# A nanobody interface with bacterial 7,8-dihydroneopterin aldolase

## The starting complex

The starting design was a 113-residue nanobody (VHH), modelled against loops and an adjoining helix of bacterial 7,8-dihydroneopterin aldolase.

Target sequence: MHYRLKNIEVPAYIGVYESEKGLAQTLLINVDFFFDANKAALSDALEDTIDYSEIEALVRKVCLREHFQLLEKLHQVLIAAIEESFPQISELSVSLEKFPFESGSIILK

Starting binder sequence: QVQLVESGGGLVQPGRSLRLSCAASGYSIKDFPMAWYRQAPGKQRELVASIFPNGKAYYADSVKGRFTISRDNGKNTVYLQMNSLKPEDTAVYYCNVGGYNYWGQGTQVTVSS

Predicted structure:
Amino acid sequence: MHYRLKNIEVPAYIGVYESEKGLAQTLLINVDFFFDANKAALSDALEDTIDYSEIEALVRKVCLREHFQLLEKLHQVLIAAIEESFPQISELSVSLEKFPFESGSIILK
Amino acid sequence: QVQLVESGGGLVQPGRSLRLSCAASGYSIKDFPMAWYRQAPGKQRELVASIFPNGKAYYADSVKGRFTISRDNGKNTVYLQMNSLKPEDTAVYYCNVGGYNYWGQGTQVTVSS
Repeated sequence: MHYRLKNIEVPAYIGVYESEKGLAQTLLINVDFFFDANKAALSDALEDTIDYSEIEALVRKVCLREHFQLLEKLHQVLIAAIEESFPQISELSVSLEKFPFESGSIILK
Repeated sequence: QVQLVESGGGLVQPGRSLRLSCAASGYSIKDFPMAWYRQAPGKQRELVASIFPNGKAYYADSVKGRFTISRDNGKNTVYLQMNSLKPEDTAVYYCNVGGYNYWGQGTQVTVSS
């Protein structure tokens, strides 16, 4: 089955400007993945499914652990951390949406 | 269950020093950024300093070179050493878990002759 953690509001330390350093900014983050849910669908047992609340918690921890200058670096670190901690998922995709100022947003996919 | 308790505030003369403490309970600070904010009467709350788990610290321009943030993970405590205090530093100082809405009750610092 394909899963999507959709539009998670995550505080992150991100950006190149001095005014951004030491202050968390809210990002919108999406995490898409595949998990073979056949066992969980048959058993109706919680231990047989993926714990997507733990994926969300890992995303928050990474975003707050240090200041990243570039969205590309944060994206790379998030992908690596999720793949390492959840080897049972595949087809992982992460999108990051940052809202610089009053005009629109930038999305890294 | 998360609690932050600030202490060490008081009334001091300009040019003197104070050391603020923030004792955390209900969670371990070792994996989280911690910050000090301050709020003067009639002003918005502003970042003073923050410190990351790796020890990297950031300071507001108005306090750079005078204030030092530090952490003691063994005591689950964050400190703010405030040197060369000025009347403009008069505020309630708040401890915060970075990126979370967990705040202490604040400690008053008054710098006056």

Residues are numbered sequentially along each chain, without an antibody numbering scheme. Binder P33 in CDR1 lay against target Y13 and L64, and Y100 in CDR3 also met L64. In CDR2, F52 contacted target Y13, R65 and E66, while Y58 rested on target K21 and G22. Framework residue L47 touched target G22 and L23.

All structures and binding outcomes were computational predictions, and none was measured.

## CDR1 and CDR3 near target Y13 and L64

Step 1 introduced P33→D/G98→D. The proline had rested on target Y13 and L64, which the glycine only grazed. The variant was predicted to bind far worse and could not be placed reliably. Burying carboxylates beside aromatic and aliphatic side chains was probably costly, although neither substitution was isolated.

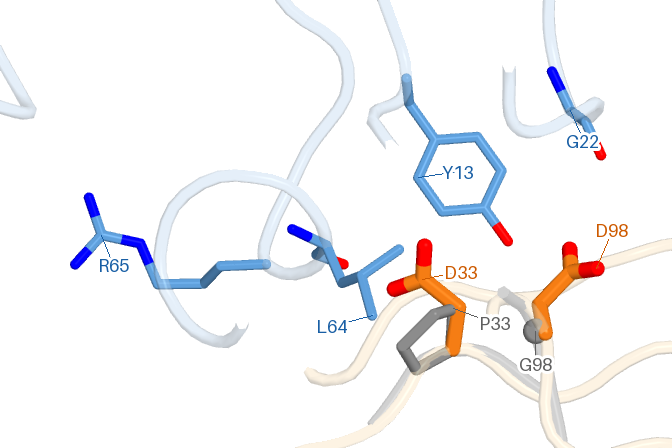
P33→D/G98→D laid onto the earlier pose near target Y13, G22, L64 and R65, with old side chains gray, new ones orange and target residues blue. The close-ups each come from a single predicted structure, whose polar contacts are dashed; a bond that most other predictions lack is treated as absent in the text.

Step 2, K30→S, replaced a CDR1 lysine that had no stable target contact. It was predicted to be tolerated, without benefit, and was not retained. Serine likewise made no lasting contact, which may explain the indifference.

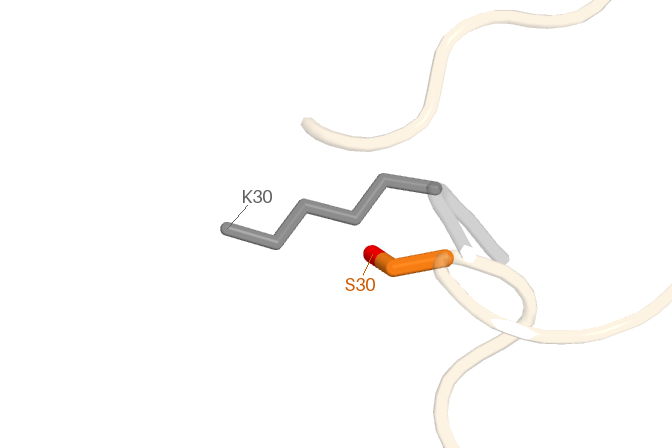
K30→S, with no target residue near enough to be drawn.

In step 3, P33→V alone altered the residue against target Y13 and L64. It was far inferior by the score, and no dependable pose emerged. Because valine is nonpolar and similar in size, the result suggested a need for proline's ring shape or backbone constraint.

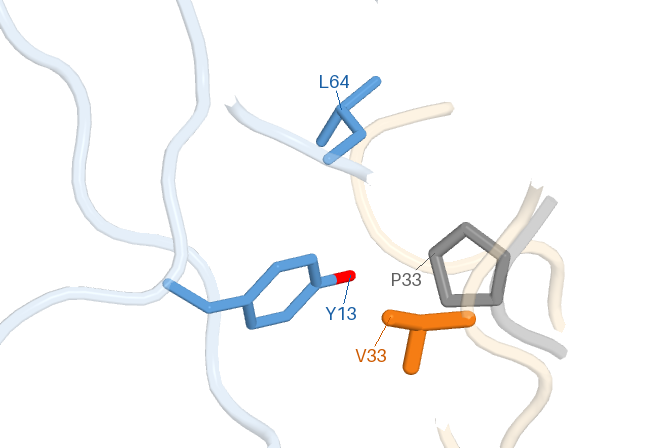
P33→V beside target Y13 and L64.

Step 4, Y100→I, replaced the CDR3 ring lying on target L64. The variant outperformed the start in silico and became the current lead. Isoleucine made no consistent contact, but binder N54 gained a backbone-to-backbone hydrogen bond with target R65, and binder F52 reached target H67. Meanwhile, binder L47 left target L23, and binder K30 approached the like-charged target K61. The benefit may have come from a small repositioning of the nanobody.

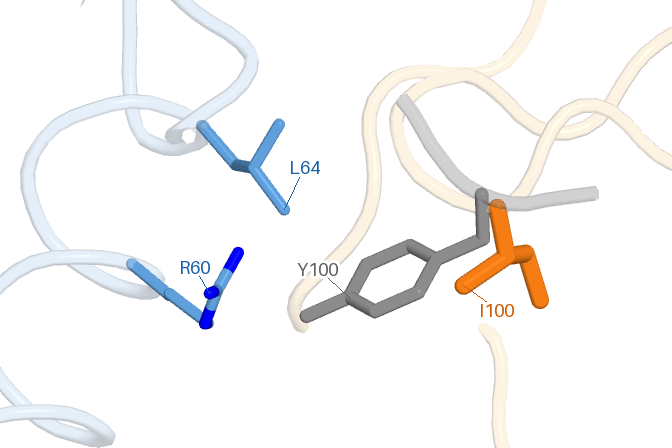
Y100→I near target R60 and L64.

## CDR2 and its neighbors along the target loops

Step 5 combined N54→L/G99→E. Besides its backbone bond to target R65, the asparagine had touched E66, while the glycine had brushed target P11, Y13 and L64. The pair was predicted to be severely damaging and left the binding mode uncertain. Leucine may have disfavored the CDR2 turn, or glutamate may have crowded a largely nonpolar patch.

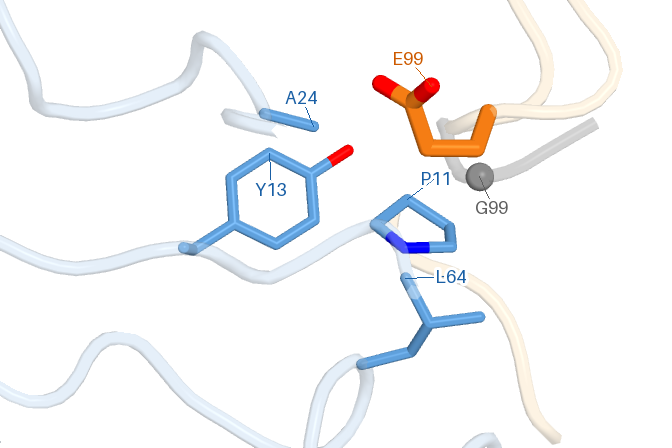
G99→E among target P11, Y13, A24 and L64.

Step 6, Y58→N/I100→Y, removed a ring from target K21 and H67 and reverted the isoleucine, which lacked a steady partner. This variant badly underperformed the current lead in silico, with no credible pose. Since the starting design had accommodated Y100, the loss of Y58 was the likelier cause.

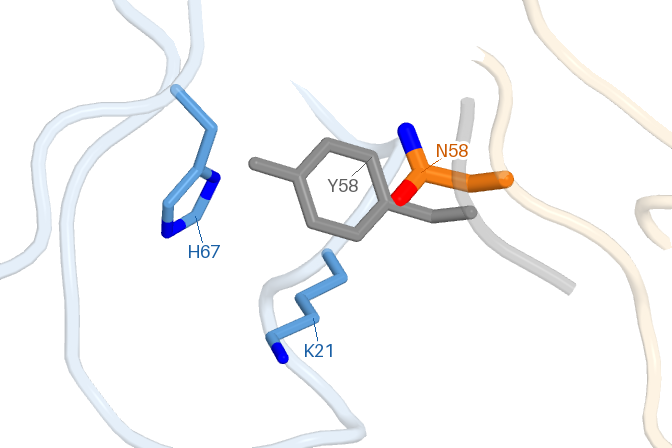
Y58→N beside target K21 and H67.

With P33→T, step 7 again changed the proline on target Y13 and L64. The substitution was expected to hurt greatly, and the complex could not be modelled with confidence. Like valine, threonine branches near the backbone and presumably could not reproduce the ring's fit.

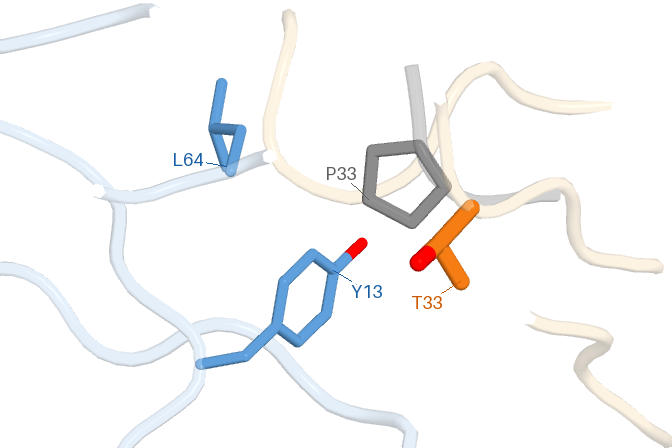
P33→T beside target Y13 and L64.

Step 8 made F32→L/F52→M. Binder F32 had contacted target L64, and F52 had spanned target Y13, R65, E66 and H67. The variant was about level by the score and was not carried forward. L32 only skimmed target L64, M52 kept target Y13 and E66, and binder D31 lost its salt bridge to target K61. In possible compensation, binder S50 hydrogen-bonded to the target G22 backbone, L47 regained target L23, and binder K30 moved away from K61. Neither phenyl ring appeared essential.

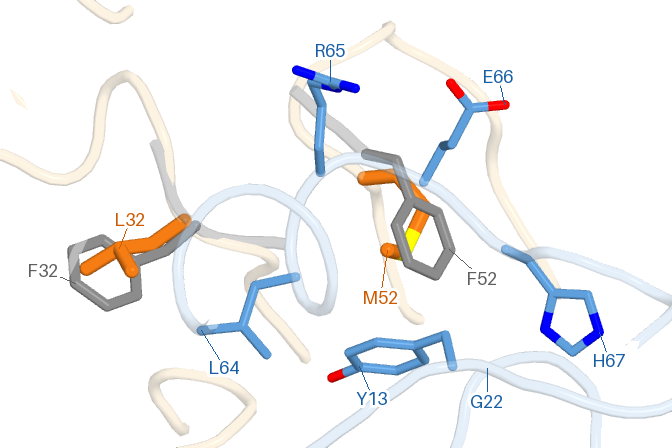
F32→L/F52→M with target Y13, G22, L64, R65, E66 and H67.

In step 9, P33→T/S50→D changed the proline on target Y13 and L64 together with a serine that scarcely reached target G22. Predicted binding was far worse, and no reliable placement was found. P33→T had been enough to do this alone, so the aspartate's effect could not be judged.

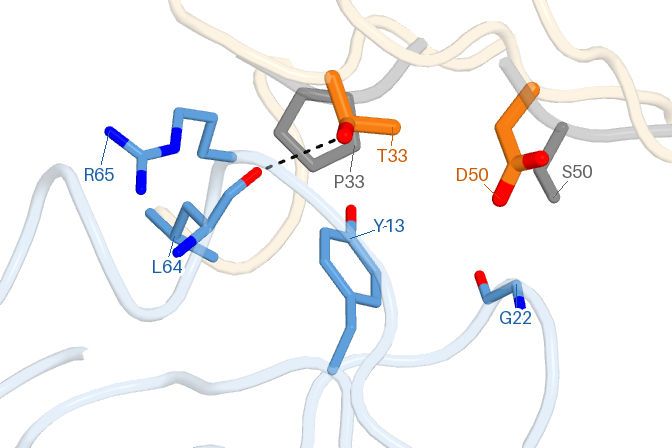
P33→T/S50→D near target Y13, G22, L64 and R65.

Step 10, S50→T, changed only that serine at the edge of target G22. It was predicted to be advantageous and joined I100 in the current lead. Threonine sat against G22 and hydrogen-bonded to its backbone, perhaps because the added methyl group filled space and oriented the hydroxyl. Binder L47, Y58 and I100 gained contacts with target L23, G22 and L64, respectively. Binder K30 drew away from target K61, while F52 and P53 released target H67 and R65.

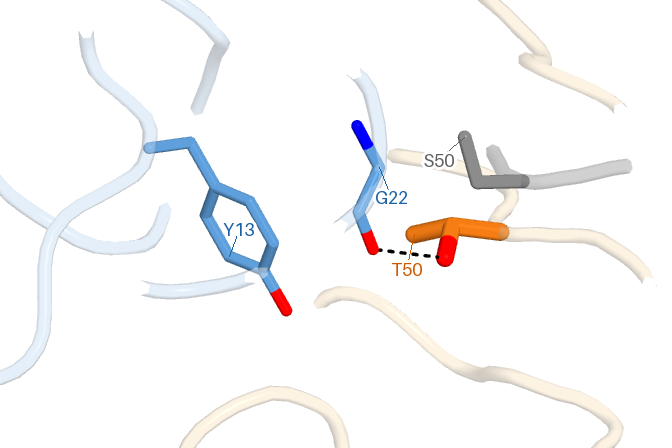
S50→T beside target Y13 and G22.

## CDR3 and CDR2 around target Y13

Step 11, G98→R, replaced a glycine in glancing contact with target Y13 and L64. The variant was far inferior by the score and had no well-defined pose. There was probably too little room for a long, charged side chain, though the loop may also have needed glycine's backbone freedom.

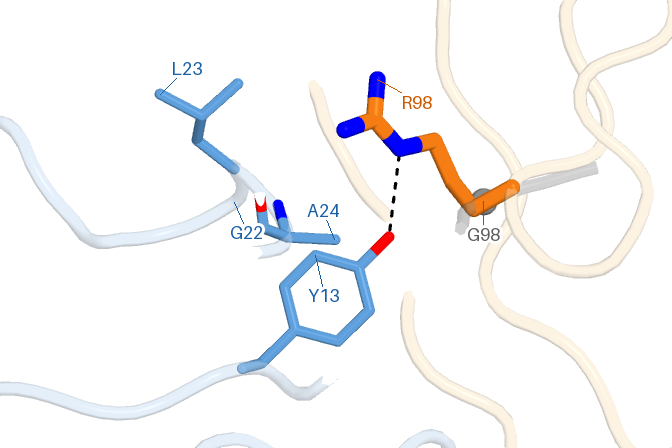
G98→R near target Y13, G22, L23 and A24.

Step 12 applied I100→F to a residue now resting on target L64. It was predicted to be neutral, leaving the current lead unchanged. Phenylalanine maintained the contact, while a hydrogen bond from the binder G99 backbone to target Y13 disappeared. Extra nonpolar bulk apparently offered no net gain.

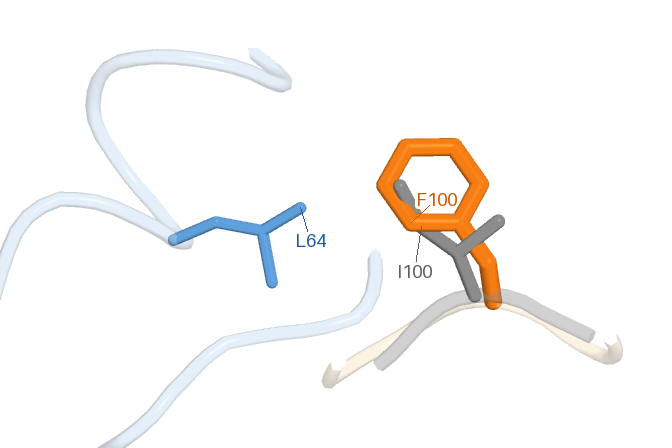
I100→F beside target L64.

In step 13, F52→P/G99→D replaced the ring on target Y13, R65 and E66 and the glycine whose backbone bonded to Y13. The pair was expected to hurt severely and yielded no trustworthy complex. Proline could have distorted CDR2, or aspartate could have been poorly accommodated near Y13; the effects were not separated.

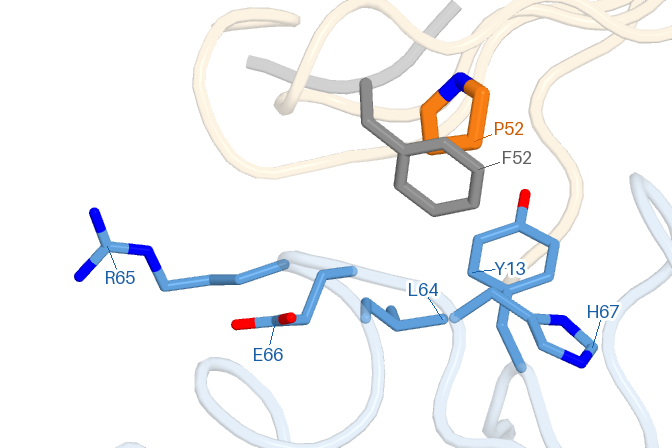
F52→P with target Y13, L64, R65, E66 and H67.

Step 14, F52→L, put a branched aliphatic side chain in place of the same ring on target Y13, R65 and E66. The variant was predicted to bind better and became the current lead. Leucine contacted target Y13, E66 and H67. Binder P53 settled on target L64 and R65, and N54 regained its backbone bond to target R65. The smaller residue may have let CDR2 seat more closely, outweighing the contacts that binder Y37, G99 and I100 lost with target L23, Y13 and L64, respectively.

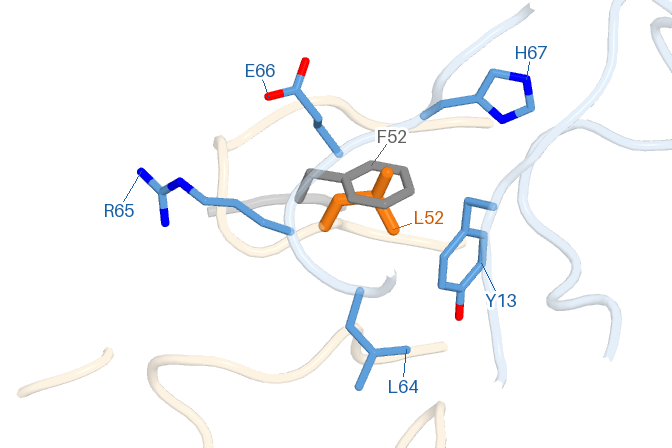
F52→L with target Y13, L64, R65, E66 and H67.

Step 15 introduced P33→I/G98→V, where the proline had met target Y13 and L64 and the glycine had lightly touched Y13. The variant underperformed by a wide margin in silico, and its placement was unresolved. Both new residues were nonpolar, suggesting that hydrophobicity could not make up for altered shape at one or both sites.

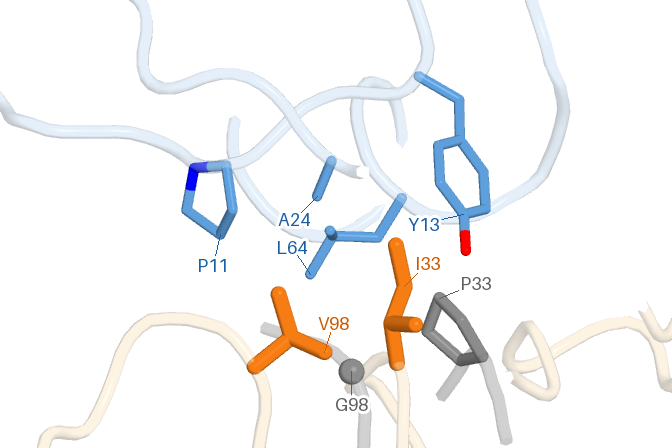
P33→I/G98→V among target P11, Y13, A24 and L64.

## The flanks near target P11 and K21

Step 16, K30→S/I100→Y, changed two residues without persistent target contacts in the current lead. The variant was superior by the score, and both substitutions were kept. S30 remained unengaged, whereas Y100 lay across target P11 and L64. This contact and the earlier neutrality of K30→S pointed to tyrosine, though it was not tested alone here. Isoleucine had been favored in step 4, so the preference may have depended on the intervening CDR2 changes.

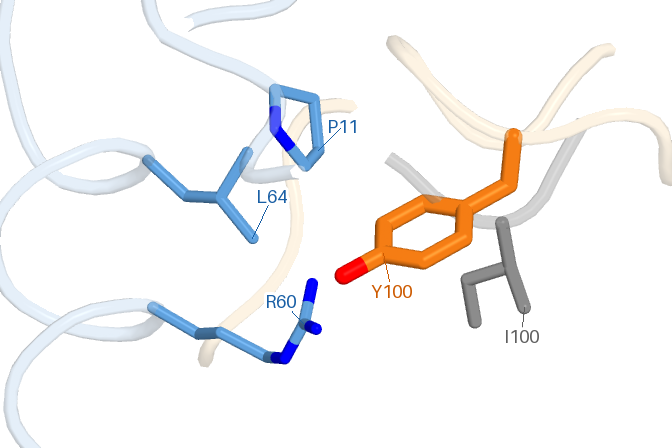
I100→Y near target P11, R60 and L64.

Step 17, Y58→W/Y100→F, exchanged one tyrosine on target K21 and G22 and another on target P11 and L64. It was predicted to bind worse and was set aside. Both new rings preserved those contacts, and W58 added target H67, so the contacts did not explain the decline.

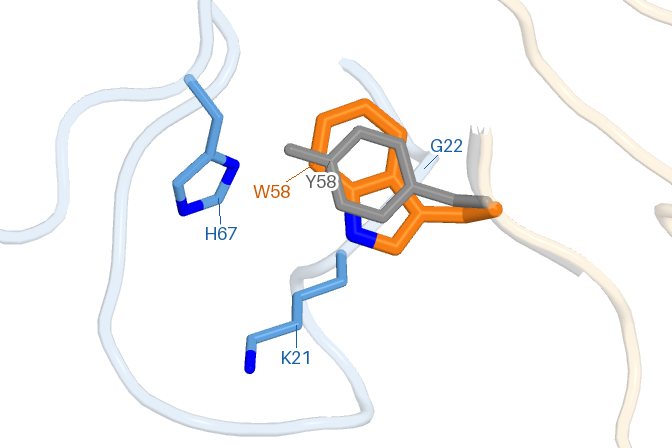
Y58→W beside target K21, G22 and H67.

In step 18, Y58→Q alone replaced the ring on target K21 and G22. The substitution was predicted to be strongly damaging. Glutamine still reached both residues, while binder T50 gained target Y13 and N54 stopped packing against target R65. A flexible amide probably covered this loop less effectively than a flat ring.

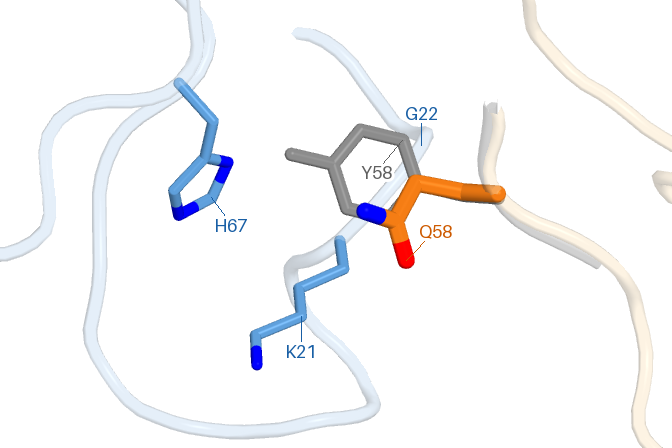
Y58→Q beside target K21, G22 and H67.

## The interface as a whole

The best design came from step 16 and was predicted to bind far better than the start, with a confidently modelled interface. It carried K30→S/S50→T/F52→L, position 100 having returned to tyrosine.

Final binder sequence: QVQLVESGGGLVQPGRSLRLSCAASGYSISDFPMAWYRQAPGKQRELVATILPNGKAYYADSVKGRFTISRDNGKNTVYLQMNSLKPEDTAVYYCNVGGYNYWGQGTQVTVSS

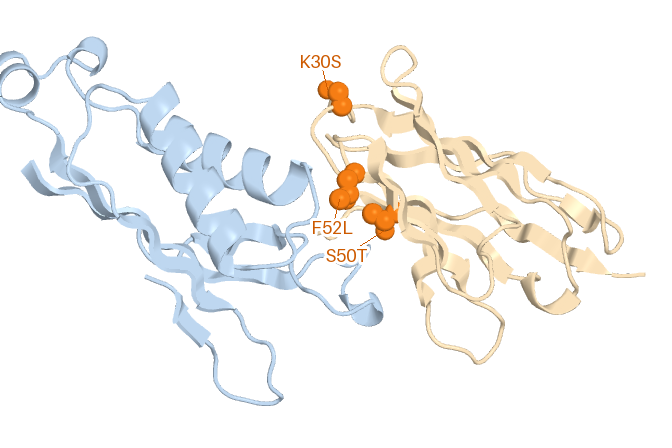
The final complex, with the target pale blue, the binder pale orange and side chains differing from the start as orange spheres.

The predictions favored a binder with proline at 33 against target Y13 and L64. Along target K21 to L23, they favored threonine at 50 for a backbone hydrogen bond and tyrosine at 58 for packing, supported by framework L47. Leucine was preferred at 52, with binder P53 and N54 following target L64 to E66. Binder F32 on target L64 and a salt bridge from D31 to target K61 completed the helix contact. Position 100 depended on context, with tyrosine covering target P11 and L64 in the best design.

The predictions argued against replacing binder P33, exchanging Y58 for a polar amide, or enlarging G98. Acidic residues at 50 or 99, proline at 52 and leucine at 54 also warranted caution, although each appeared only alongside another substitution.